Biochemist: What surface does this antibody Fv cover on its target, a UL30 family ribosomal protein from a Micrarchaeota archaeon?

Structural biologist: A patch of strands with neighbouring helices and loops, mixing hydrophobic side chains with glutamates. All structures and binding outcomes here are computational estimates, and none has been measured.

Biochemist: These are the sequences.

Target: MLIAIIRVRGSIGVTHKVAETMKQLHLTRKNHCVVIEETETLKGMLQKVKDYVTWGELTEETNKKISAKGKQPYRLNPPKGGFKGSIKQPYPKGALGNRKEKINDLVNRML

Starting Fv: VH: QVQLQQPGAELVKPGASVKLSCKASGYDFIYDSIHWVKQRPGRGLEWIGRIYPPLNDTKYNEKFKSKATLTVDKPSSTAYMQLSSLTSEDSAVYYCARGSIRGNLYLDYWGQGTTLTVSS VL: QAVVTQESALTTSPGETVTLTCRSSTGAEHLKKGLNWVQEKPDHLFTGLIGGASSRLPGVPARFSGSLIGDKAALTITGAQTEDEAIYFCALLYNYQWVFGGGTKLTVL

In silico complex, binder last:
Amino acid sequence: MLIAIIRVRGSIGVTHKVAETMKQLHLTRKNHCVVIEETETLKGMLQKVKDYVTWGELTEETNKKISAKGKQPYRLNPPKGGFKGSIKQPYPKGALGNRKEKINDLVNRML
Amino acid sequence: QVQLQQPGAELVKPGASVKLSCKASGYDFIYDSIHWVKQRPGRGLEWIGRIYPPLNDTKYNEKFKSKATLTVDKPSSTAYMQLSSLTSEDSAVYYCARGSIRGNLYLDYWGQGTTLTVSS
Amino acid sequence: QAVVTQESALTTSPGETVTLTCRSSTGAEHLKKGLNWVQEKPDHLFTGLIGGASSRLPGVPARFSGSLIGDKAALTITGAQTEDEAIYFCALLYNYQWVFGGGTKLTVL
Repeated sequence: MLIAIIRVRGSIGVTHKVAETMKQLHLTRKNHCVVIEETETLKGMLQKVKDYVTWGELTEETNKKISAKGKQPYRLNPPKGGFKGSIKQPYPKGALGNRKEKINDLVNRML
Repeated sequence: QVQLQQPGAELVKPGASVKLSCKASGYDFIYDSIHWVKQRPGRGLEWIGRIYPPLNDTKYNEKFKSKATLTVDKPSSTAYMQLSSLTSEDSAVYYCARGSIRGNLYLDYWGQGTTLTVSS
Repeated sequence: QAVVTQESALTTSPGETVTLTCRSSTGAEHLKKGLNWVQEKPDHLFTGLIGGASSRLPGVPARFSGSLIGDKAALTITGAQTEDEAIYFCALLYNYQWVFGGGTKLTVL
């Protein structure tokens, strides 16, 4: 299963542990996106950064579209129509965390 | 374009170790996994494990966990599998294959295989 | 442990349509995302054909198609050619591991 991860929040108030995990994921700037194979290692990393990112299962169709932007990390535009919720609260009430297959809608609005 | 280059043959003695190489070219090596597969006549294909450079992560088939060690050298775009304590049961053809993320997870490109012979 | 089962051998003729099948002990739901078809030609030439049960990989001839039929994955070759004589493996990604079927030897006479 392929996971798309998007950095939603910037560096304000970020602990050193969160900053190191973001560097490992190559998610150093807002609206950057990476596509990674789901592993137990990734699940642990996502829990460390869950207050700054959103993620979910990427479809083959969406992956083909985002891959056309070149190499990772993908530098996406701000989402058309916004994140549709607070960037300080988890999905579905806000923008953060696991949004499952809905990540594909967000990626498409940021292409 | 995408190629995975493996040595054609290795001859080793029982009890020794061997390090099999898989040199990748034609794509960005650090974003895809490399899988290792064993083929023996009458035994089909056995998945040994994979290494995933983005997370520096490995996963092994339990059967091979004490036999195989997977590593990468990112600057040379080369994956390695070390096989230890070799016996005649380790005589096989060993393939590397790319686990592509350019759609869904695919085993799309394969090396030509290395024929390992463990013989006195 | 997952067990992946295939026909051991099939024979067809040039121009015919042939279907190879693949079944998993883990059930049909796992086939949609995790099933690949791989071709082995003489001298250990392996090439990926189908991923995600139905997605043809780049460069694969259009006569190859993948589908789900009942509880099985199917590889269909529409208008088989003599160069399609090969061994065809299905490979299932299950619980972060790849499991291969025994392979189907396709003969084209």

Numbering is sequential along each chain. Binder residues carry VH or VL, and the rest are the target's. Each design is compared with the parent, the best one so far. What does VH Leu105→Gly do?

Structural biologist: It is predicted to be helpful. The CDR-H3 leucine lies against Met1, Leu2 and Glu37, whereas glycine only grazes Glu37. However, VH Ile101 now reaches Ile36, and VH Asn104 replaces VH Gly103 in hydrogen bonding to Asn63. A smaller, more flexible residue may let the loop settle better. This becomes the parent.

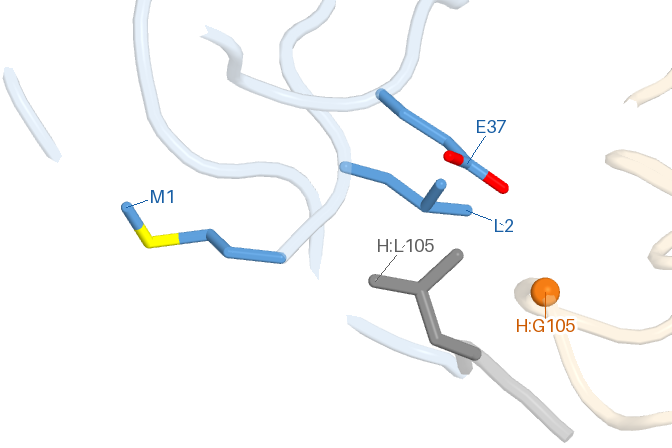
VH Leu105→Gly near Met1, Leu2 and Glu37, with the old side chain gray, the new residue orange and target residues blue. Dashes in these pictures mark polar contacts in a single prediction; the text follows the consensus of the predictions, so the two can differ.

Biochemist: And VH Leu55→Glu + VH Arg102→Tyr?

Structural biologist: The pair is predicted to be very harmful, leaving no reliable binding geometry. In the parent, VH Leu55 of CDR-H2 nestles among Ile36, Leu42 and Met45, and VH Arg102 hydrogen bonds to the Ser67 and Gly70 backbone. Burying a charge in that hydrophobic patch is probably costly, though either swap could be responsible.

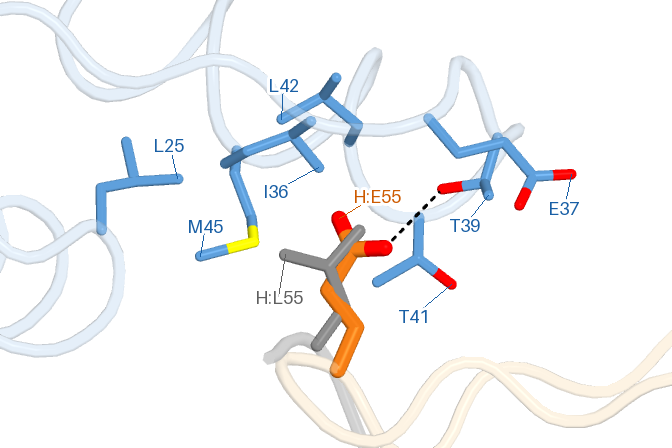
VH Leu55→Glu with Ile36, Leu42 and Met45.

Biochemist: What about VH Arg102→Gln + VH Asn104→Gly?

Structural biologist: These are predicted to be harmless, but no improvement. Glutamine keeps the Ser67 contact and Gly70 bond, adds a bond to Tyr74, and binds Asn63 through its backbone. That may offset losing the asparagine's contacts with Glu60 and Asn63. The parent stays.

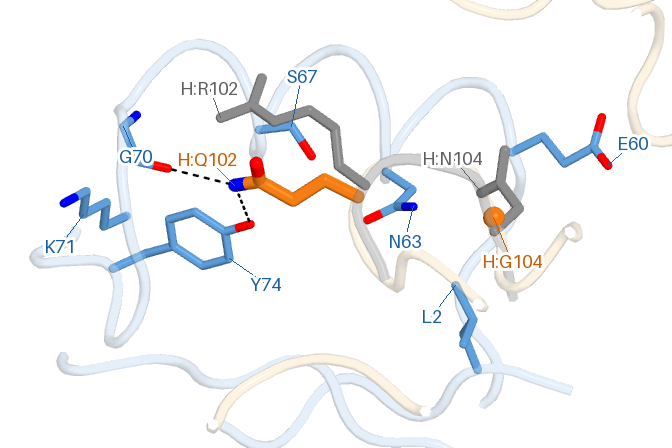
VH Arg102→Gln + VH Asn104→Gly with Glu60, Asn63, Ser67, Gly70 and Tyr74.

Biochemist: How does VH Ile101→Ser + VL Lys33→Asn + VL Leu93→Asp fare?

Structural biologist: It is predicted to destabilize the complex severely, and no convincing arrangement emerges. The isoleucine covers Leu2, Val35 and Ile36, the CDR-L1 lysine forms a salt bridge with Glu57, and the CDR-L3 leucine has no lasting contact. Serine lacks the hydrophobic bulk and asparagine the charge, but their effects cannot be separated.

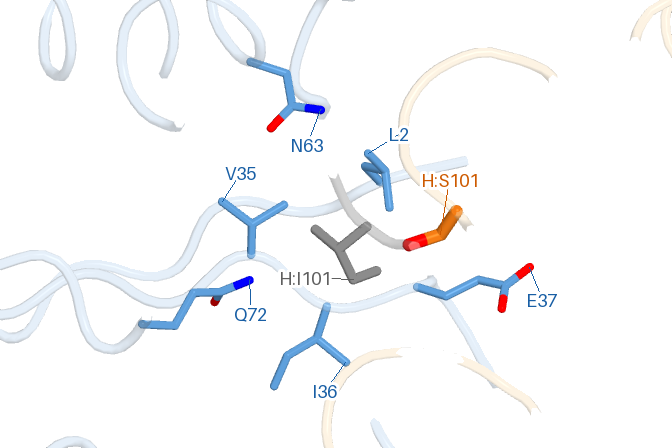
VH Ile101→Ser with Leu2, Val35, Ile36 and Asn63.

Biochemist: And VH Tyr31→Trp + VH Asn104→Gly?

Structural biologist: Together they are predicted to stabilize the complex, and both carry forward. In CDR-H1, tryptophan gives up tyrosine's hydrogen bond to the Gln72 backbone but spreads across His26, Val34 and Gln72. Glycine again sheds the asparagine's contacts, and VL Tyr96 gains a bond to Lys43. The broader ring plausibly drives the gain, although it is never tested alone.

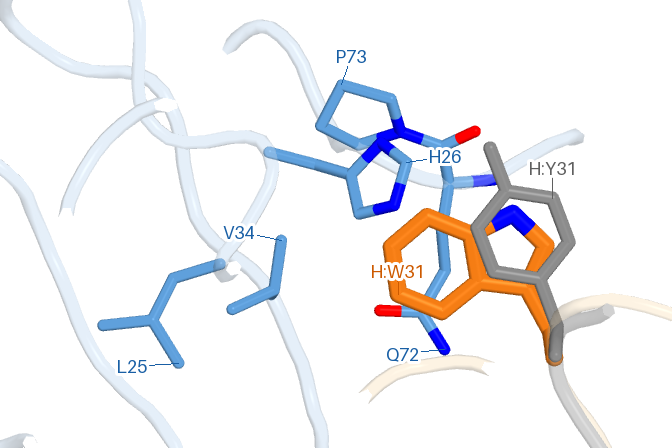
VH Tyr31→Trp with His26, Val34 and Gln72.

Biochemist: What happens with VL Lys33→Arg?

Structural biologist: The predicted effect is neutral. Arginine makes the same salt bridge to Glu57, so either positive side chain seems to serve. Lysine stays.

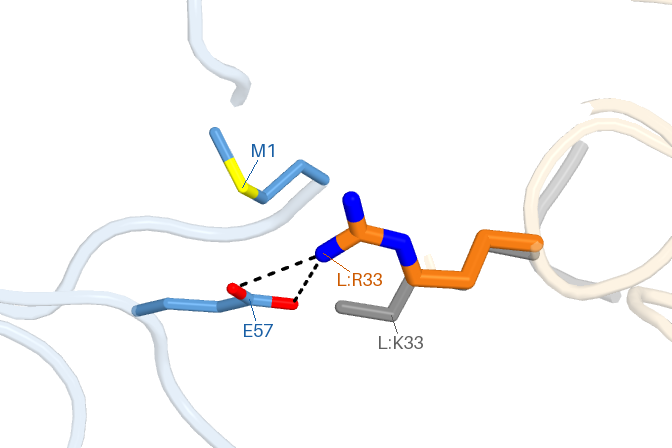
VL Lys33→Arg with Met1 and Glu57.

Biochemist: And VH Arg102→Lys + VH Gly105→Ala?

Structural biologist: That design is predicted to be highly harmful. Lysine loses arginine's bond to the Ser67 backbone and only skims the helix, while alanine loses glycine's light contact with Leu2 and Glu37. VH Ile101 also shifts from Ile36 toward Leu2, and the VL Tyr96 bond to Lys43 disappears. CDR-H3 may sit differently, through either swap.

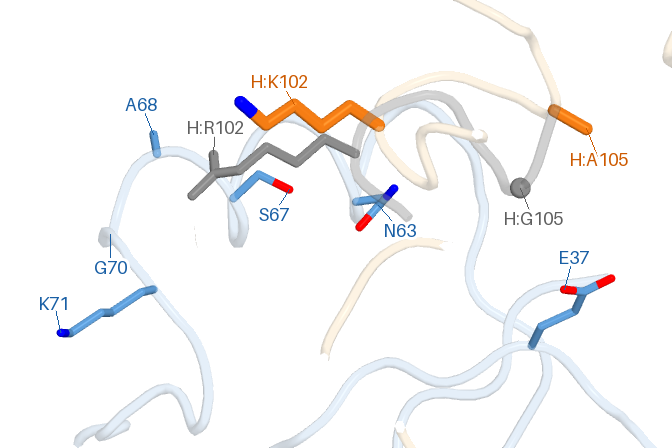
VH Arg102→Lys + VH Gly105→Ala with Glu37, Asn63, Ser67 and Gly70.

Biochemist: What about VH Leu55→Thr?

Structural biologist: On its own, it is predicted to destabilize the complex sharply. Leucine reaches Ile36, Leu42 and Met45, but threonine meets only Thr41. It is apparently too short and polar to fill this hydrophobic patch, which fits the earlier glutamate result.

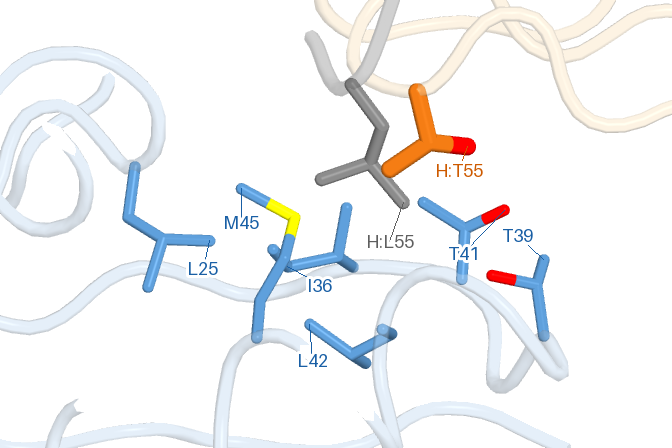
VH Leu55→Thr with Ile36, Thr41, Leu42 and Met45.

Biochemist: How about VH Arg50→Glu + VL Ser55→Ala?

Structural biologist: The prediction is that they are very harmful. The CDR-H2 arginine merely brushes Thr39 in this parent, but glutamate there puts a negative charge beside Glu37. In CDR-L2, alanine cannot make serine's hydrogen bond to Glu60. Repulsion and the missing bond could both contribute.

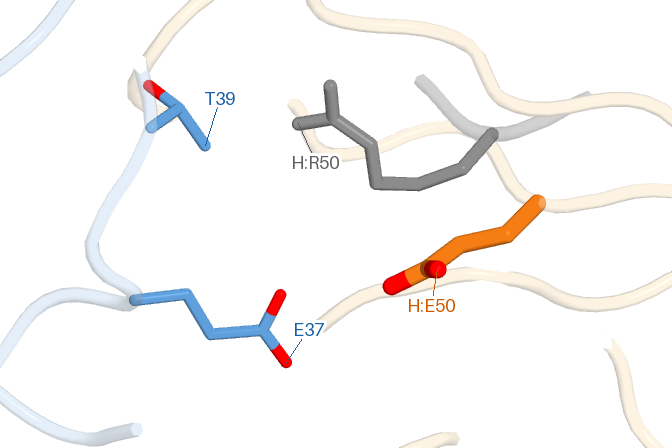
VH Arg50→Glu with Glu37 and Thr39.

Biochemist: And VH Asp57→Leu + VH Ile101→Leu?

Structural biologist: These are predicted to destabilize the complex greatly. VH Leu57 touches Thr39 and Thr41 but cannot make aspartate's hydrogen bond to Thr41. VH Leu101 keeps the backbone bond to Asn63 yet loses Val35 and Ile36, and VH Tyr52 comes off Glu37. Branching close to the backbone may suit VH 101 better, though the lost polar bond is an equally plausible cause.

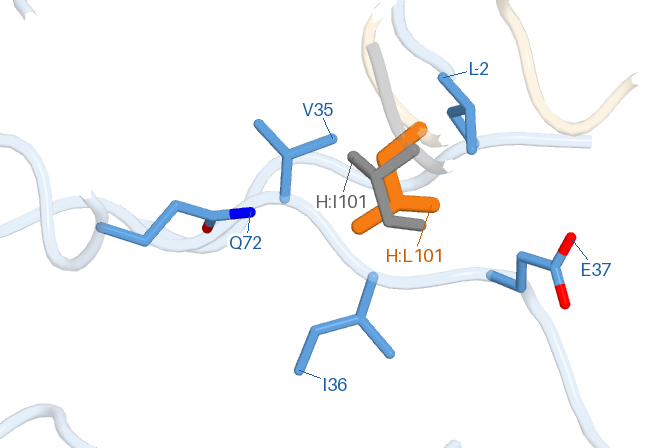
VH Ile101→Leu with Leu2, Val35, Ile36 and Glu37.

Biochemist: What of VH Asp28→Pro + VH Leu55→Gly + VH Gly99→Asn?

Structural biologist: The trio is predicted to be severely harmful, with no dependable placement on the target. It removes the aspartate's salt bridge to Lys71, strips away the leucine covering Ile36, Leu42 and Met45, and adds bulk near Glu37. Given the threonine result, losing the leucine might be enough.

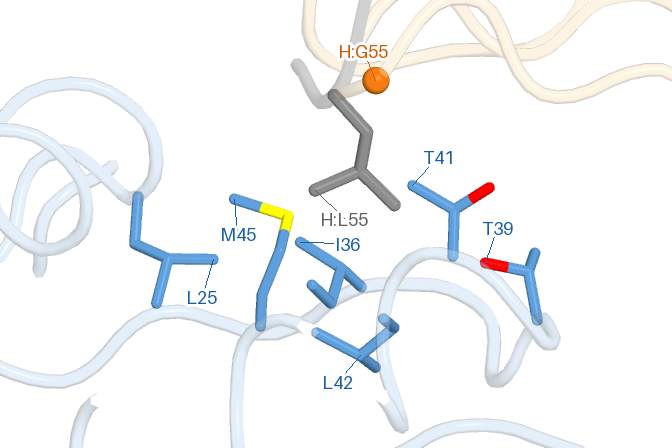
VH Leu55→Gly with Ile36, Leu42 and Met45.

Biochemist: And VH Arg102→Lys + VL Leu57→Phe?

Structural biologist: They are predicted to be harmless, without earning a place in the parent. Lysine stays against Ser67, trading the bond there for bonds to Asn63 and Gly70. Neither residue at VL 57 makes steady contact. Since lysine is tolerated here, VH Gly105→Ala becomes the likelier cause of the earlier drop, perhaps by restricting the loop's backbone.

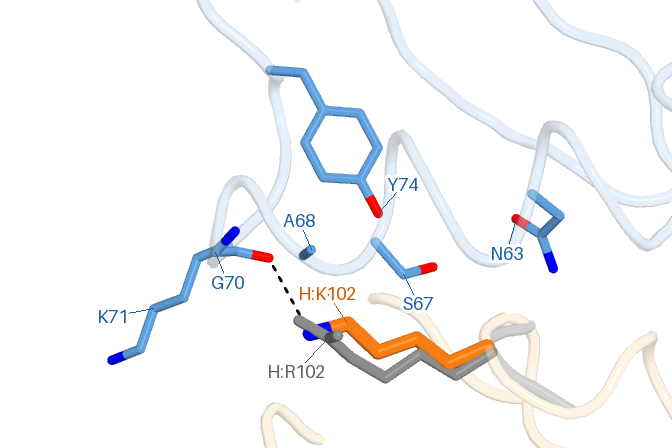
VH Arg102→Lys with Asn63, Ser67 and Gly70.

Biochemist: What does VH Tyr52→Leu + VH Arg102→Lys do?

Structural biologist: It is predicted to be helpful and becomes the parent. The CDR-H2 tyrosine rests on Ile36 and Glu37 and bonds to the Glu37 backbone, whereas leucine only grazes them. Lysine keeps the Ser67 contact without the hydrogen bond. VH Trp31 does gain Ile36, but these contacts do not really explain the improvement.

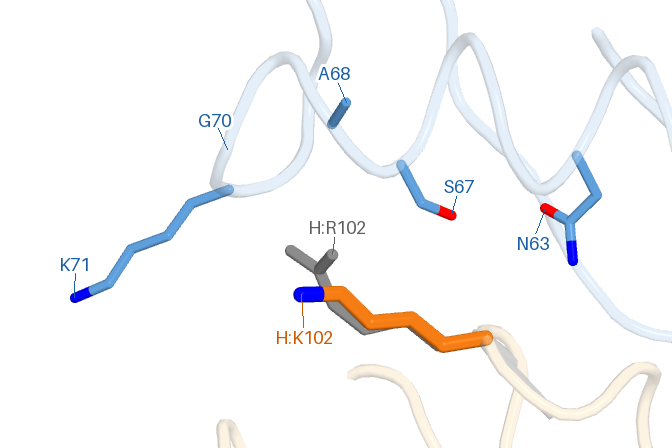
VH Arg102→Lys with Asn63, Ser67, Ala68 and Gly70.

Biochemist: And VH Ile30→Phe + VH Ser33→Phe?

Structural biologist: A large destabilization is predicted. In CDR-H1, VH Phe30 makes fuller contact with His26 than isoleucine does, but VH Phe33 replaces serine's hydrogen bond to Glu37 with a ring against the carboxylate. The VL Lys33 salt bridge to Glu57 also goes. Extra packing seems a poor exchange for those polar partners.

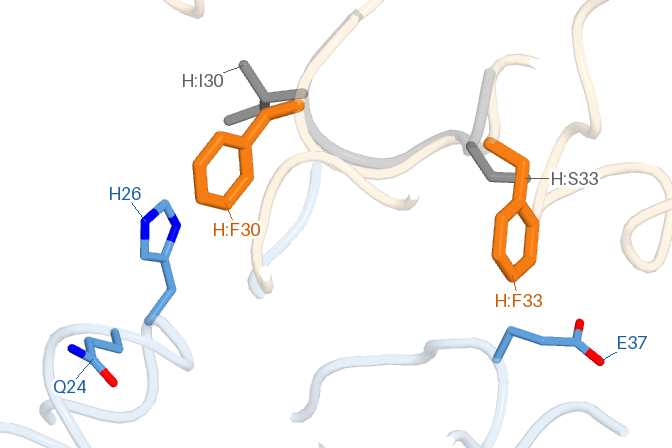
VH Ile30→Phe + VH Ser33→Phe with Gln24, His26 and Glu37.

Biochemist: How does VH Leu52→Tyr + VH Pro54→Leu + VH Ile101→Val fare?

Structural biologist: This combination is predicted to stabilize the complex, so it is the new parent. Tyrosine regains its contacts with Ile36 and Glu37. Proline lies loosely by Gln24 and His26, whereas leucine settles on Ile36, which VH Trp31, VH Leu55 and VH 101 now leave. Valine retains Leu2, Val35 and the Asn63 bond. VH Lys102 also bonds to Asn63 and Gly70, and VL Tyr96 to Glu38. No single swap can take the credit.

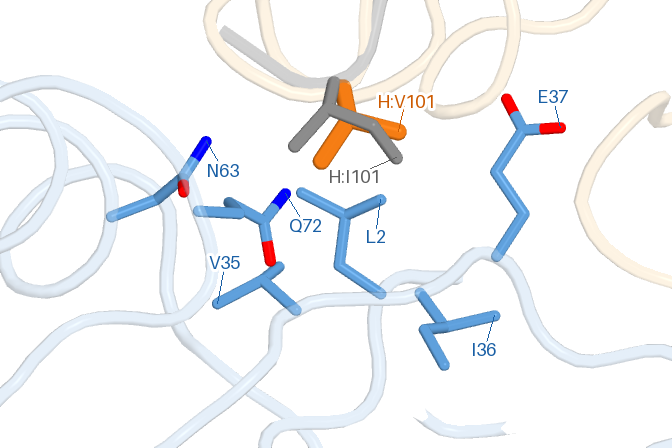
VH Ile101→Val with Leu2, Val35, Ile36 and Asn63.

Biochemist: And VH Val101→Ile + VL Ser55→Asn?

Structural biologist: Predicted stability is essentially unchanged, so the parent stands. Isoleucine keeps Val35 and Asn63 while exchanging Leu2 for Glu37, and asparagine bonds to Lys64 instead of Glu60. Both β-branched residues appear to fit VH 101.

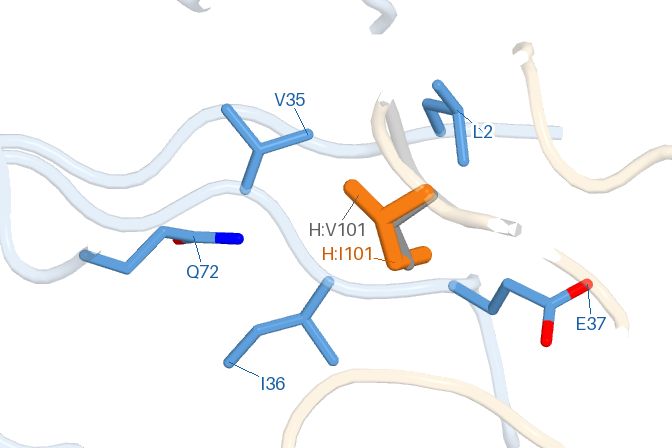
VH Val101→Ile with Leu2, Val35 and Glu37.

Biochemist: What about VH Tyr52→Met + VL Leu93→Asp?

Structural biologist: These are predicted to be harmless, with no gain, and are not kept. Methionine lies against Glu37 and Thr39 without tyrosine's hydrogen bond, suggesting that bond is dispensable. VL Asp93, like leucine, has no lasting contact. Its tolerance here points to VH Ile101→Ser or VL Lys33→Asn in the earlier triple swap.

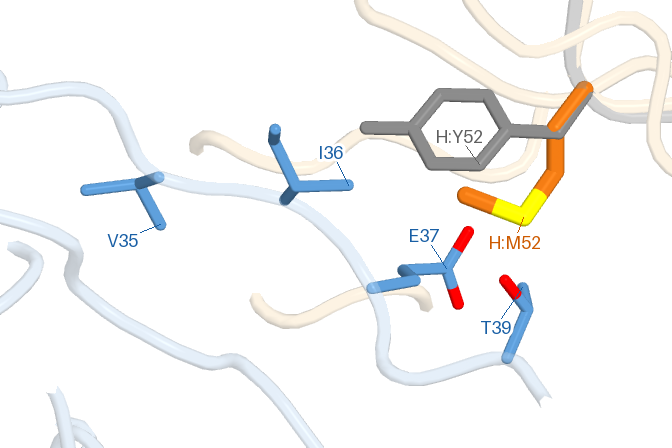
VH Tyr52→Met with Ile36, Glu37 and Thr39.

Biochemist: Which design is best overall?

Structural biologist: The one carrying VH Tyr31→Trp + VH Pro54→Leu + VH Ile101→Val + VH Arg102→Lys + VH Asn104→Gly + VH Leu105→Gly, with VL unchanged. It is predicted to be far more stable in complex than the starting Fv, and its interface is modelled with confidence.

Final Fv: VH: QVQLQQPGAELVKPGASVKLSCKASGYDFIWDSIHWVKQRPGRGLEWIGRIYPLLNDTKYNEKFKSKATLTVDKPSSTAYMQLSSLTSEDSAVYYCARGSVKGGGYLDYWGQGTTLTVSS VL: QAVVTQESALTTSPGETVTLTCRSSTGAEHLKKGLNWVQEKPDHLFTGLIGGASSRLPGVPARFSGSLIGDKAALTITGAQTEDEAIYFCALLYNYQWVFGGGTKLTVL

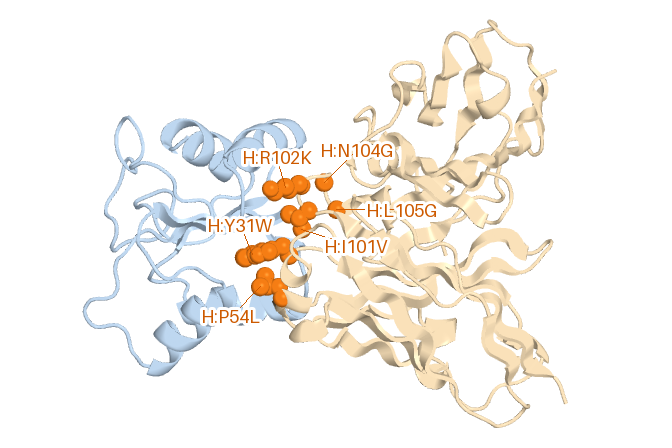
The whole final complex, with the target pale blue, the binder pale orange and side chains that differ from the start as orange spheres.

Biochemist: So what does this target want from a binder?

Structural biologist: The predictions favor hydrophobic cover for its nonpolar patches: leucine at VH 55 against Leu42 and Met45, valine or isoleucine at VH 101 over Val35, and tryptophan at VH 31 across His26, Val34 and Gln72. VH Leu54 adds cover for Ile36. In CDR-H3, they favor glycine at VH 105, accept it at VH 104, and allow arginine, lysine or glutamine at VH 102 along Ser67. VH 52 accepts tyrosine, leucine or methionine.

The best designs also keep polar partners: VH Ser33 for Glu37, VH Asp57 for Thr41, and a positive residue at VL 33 for Glu57. The clearest thing to avoid is a short or polar residue at VH 55. On weaker evidence from combined swaps, the predictions also disfavor serine or leucine at VH 101, alanine at VH 105, and an acid at VH 50 or a bulky ring at VH 33 beside Glu37.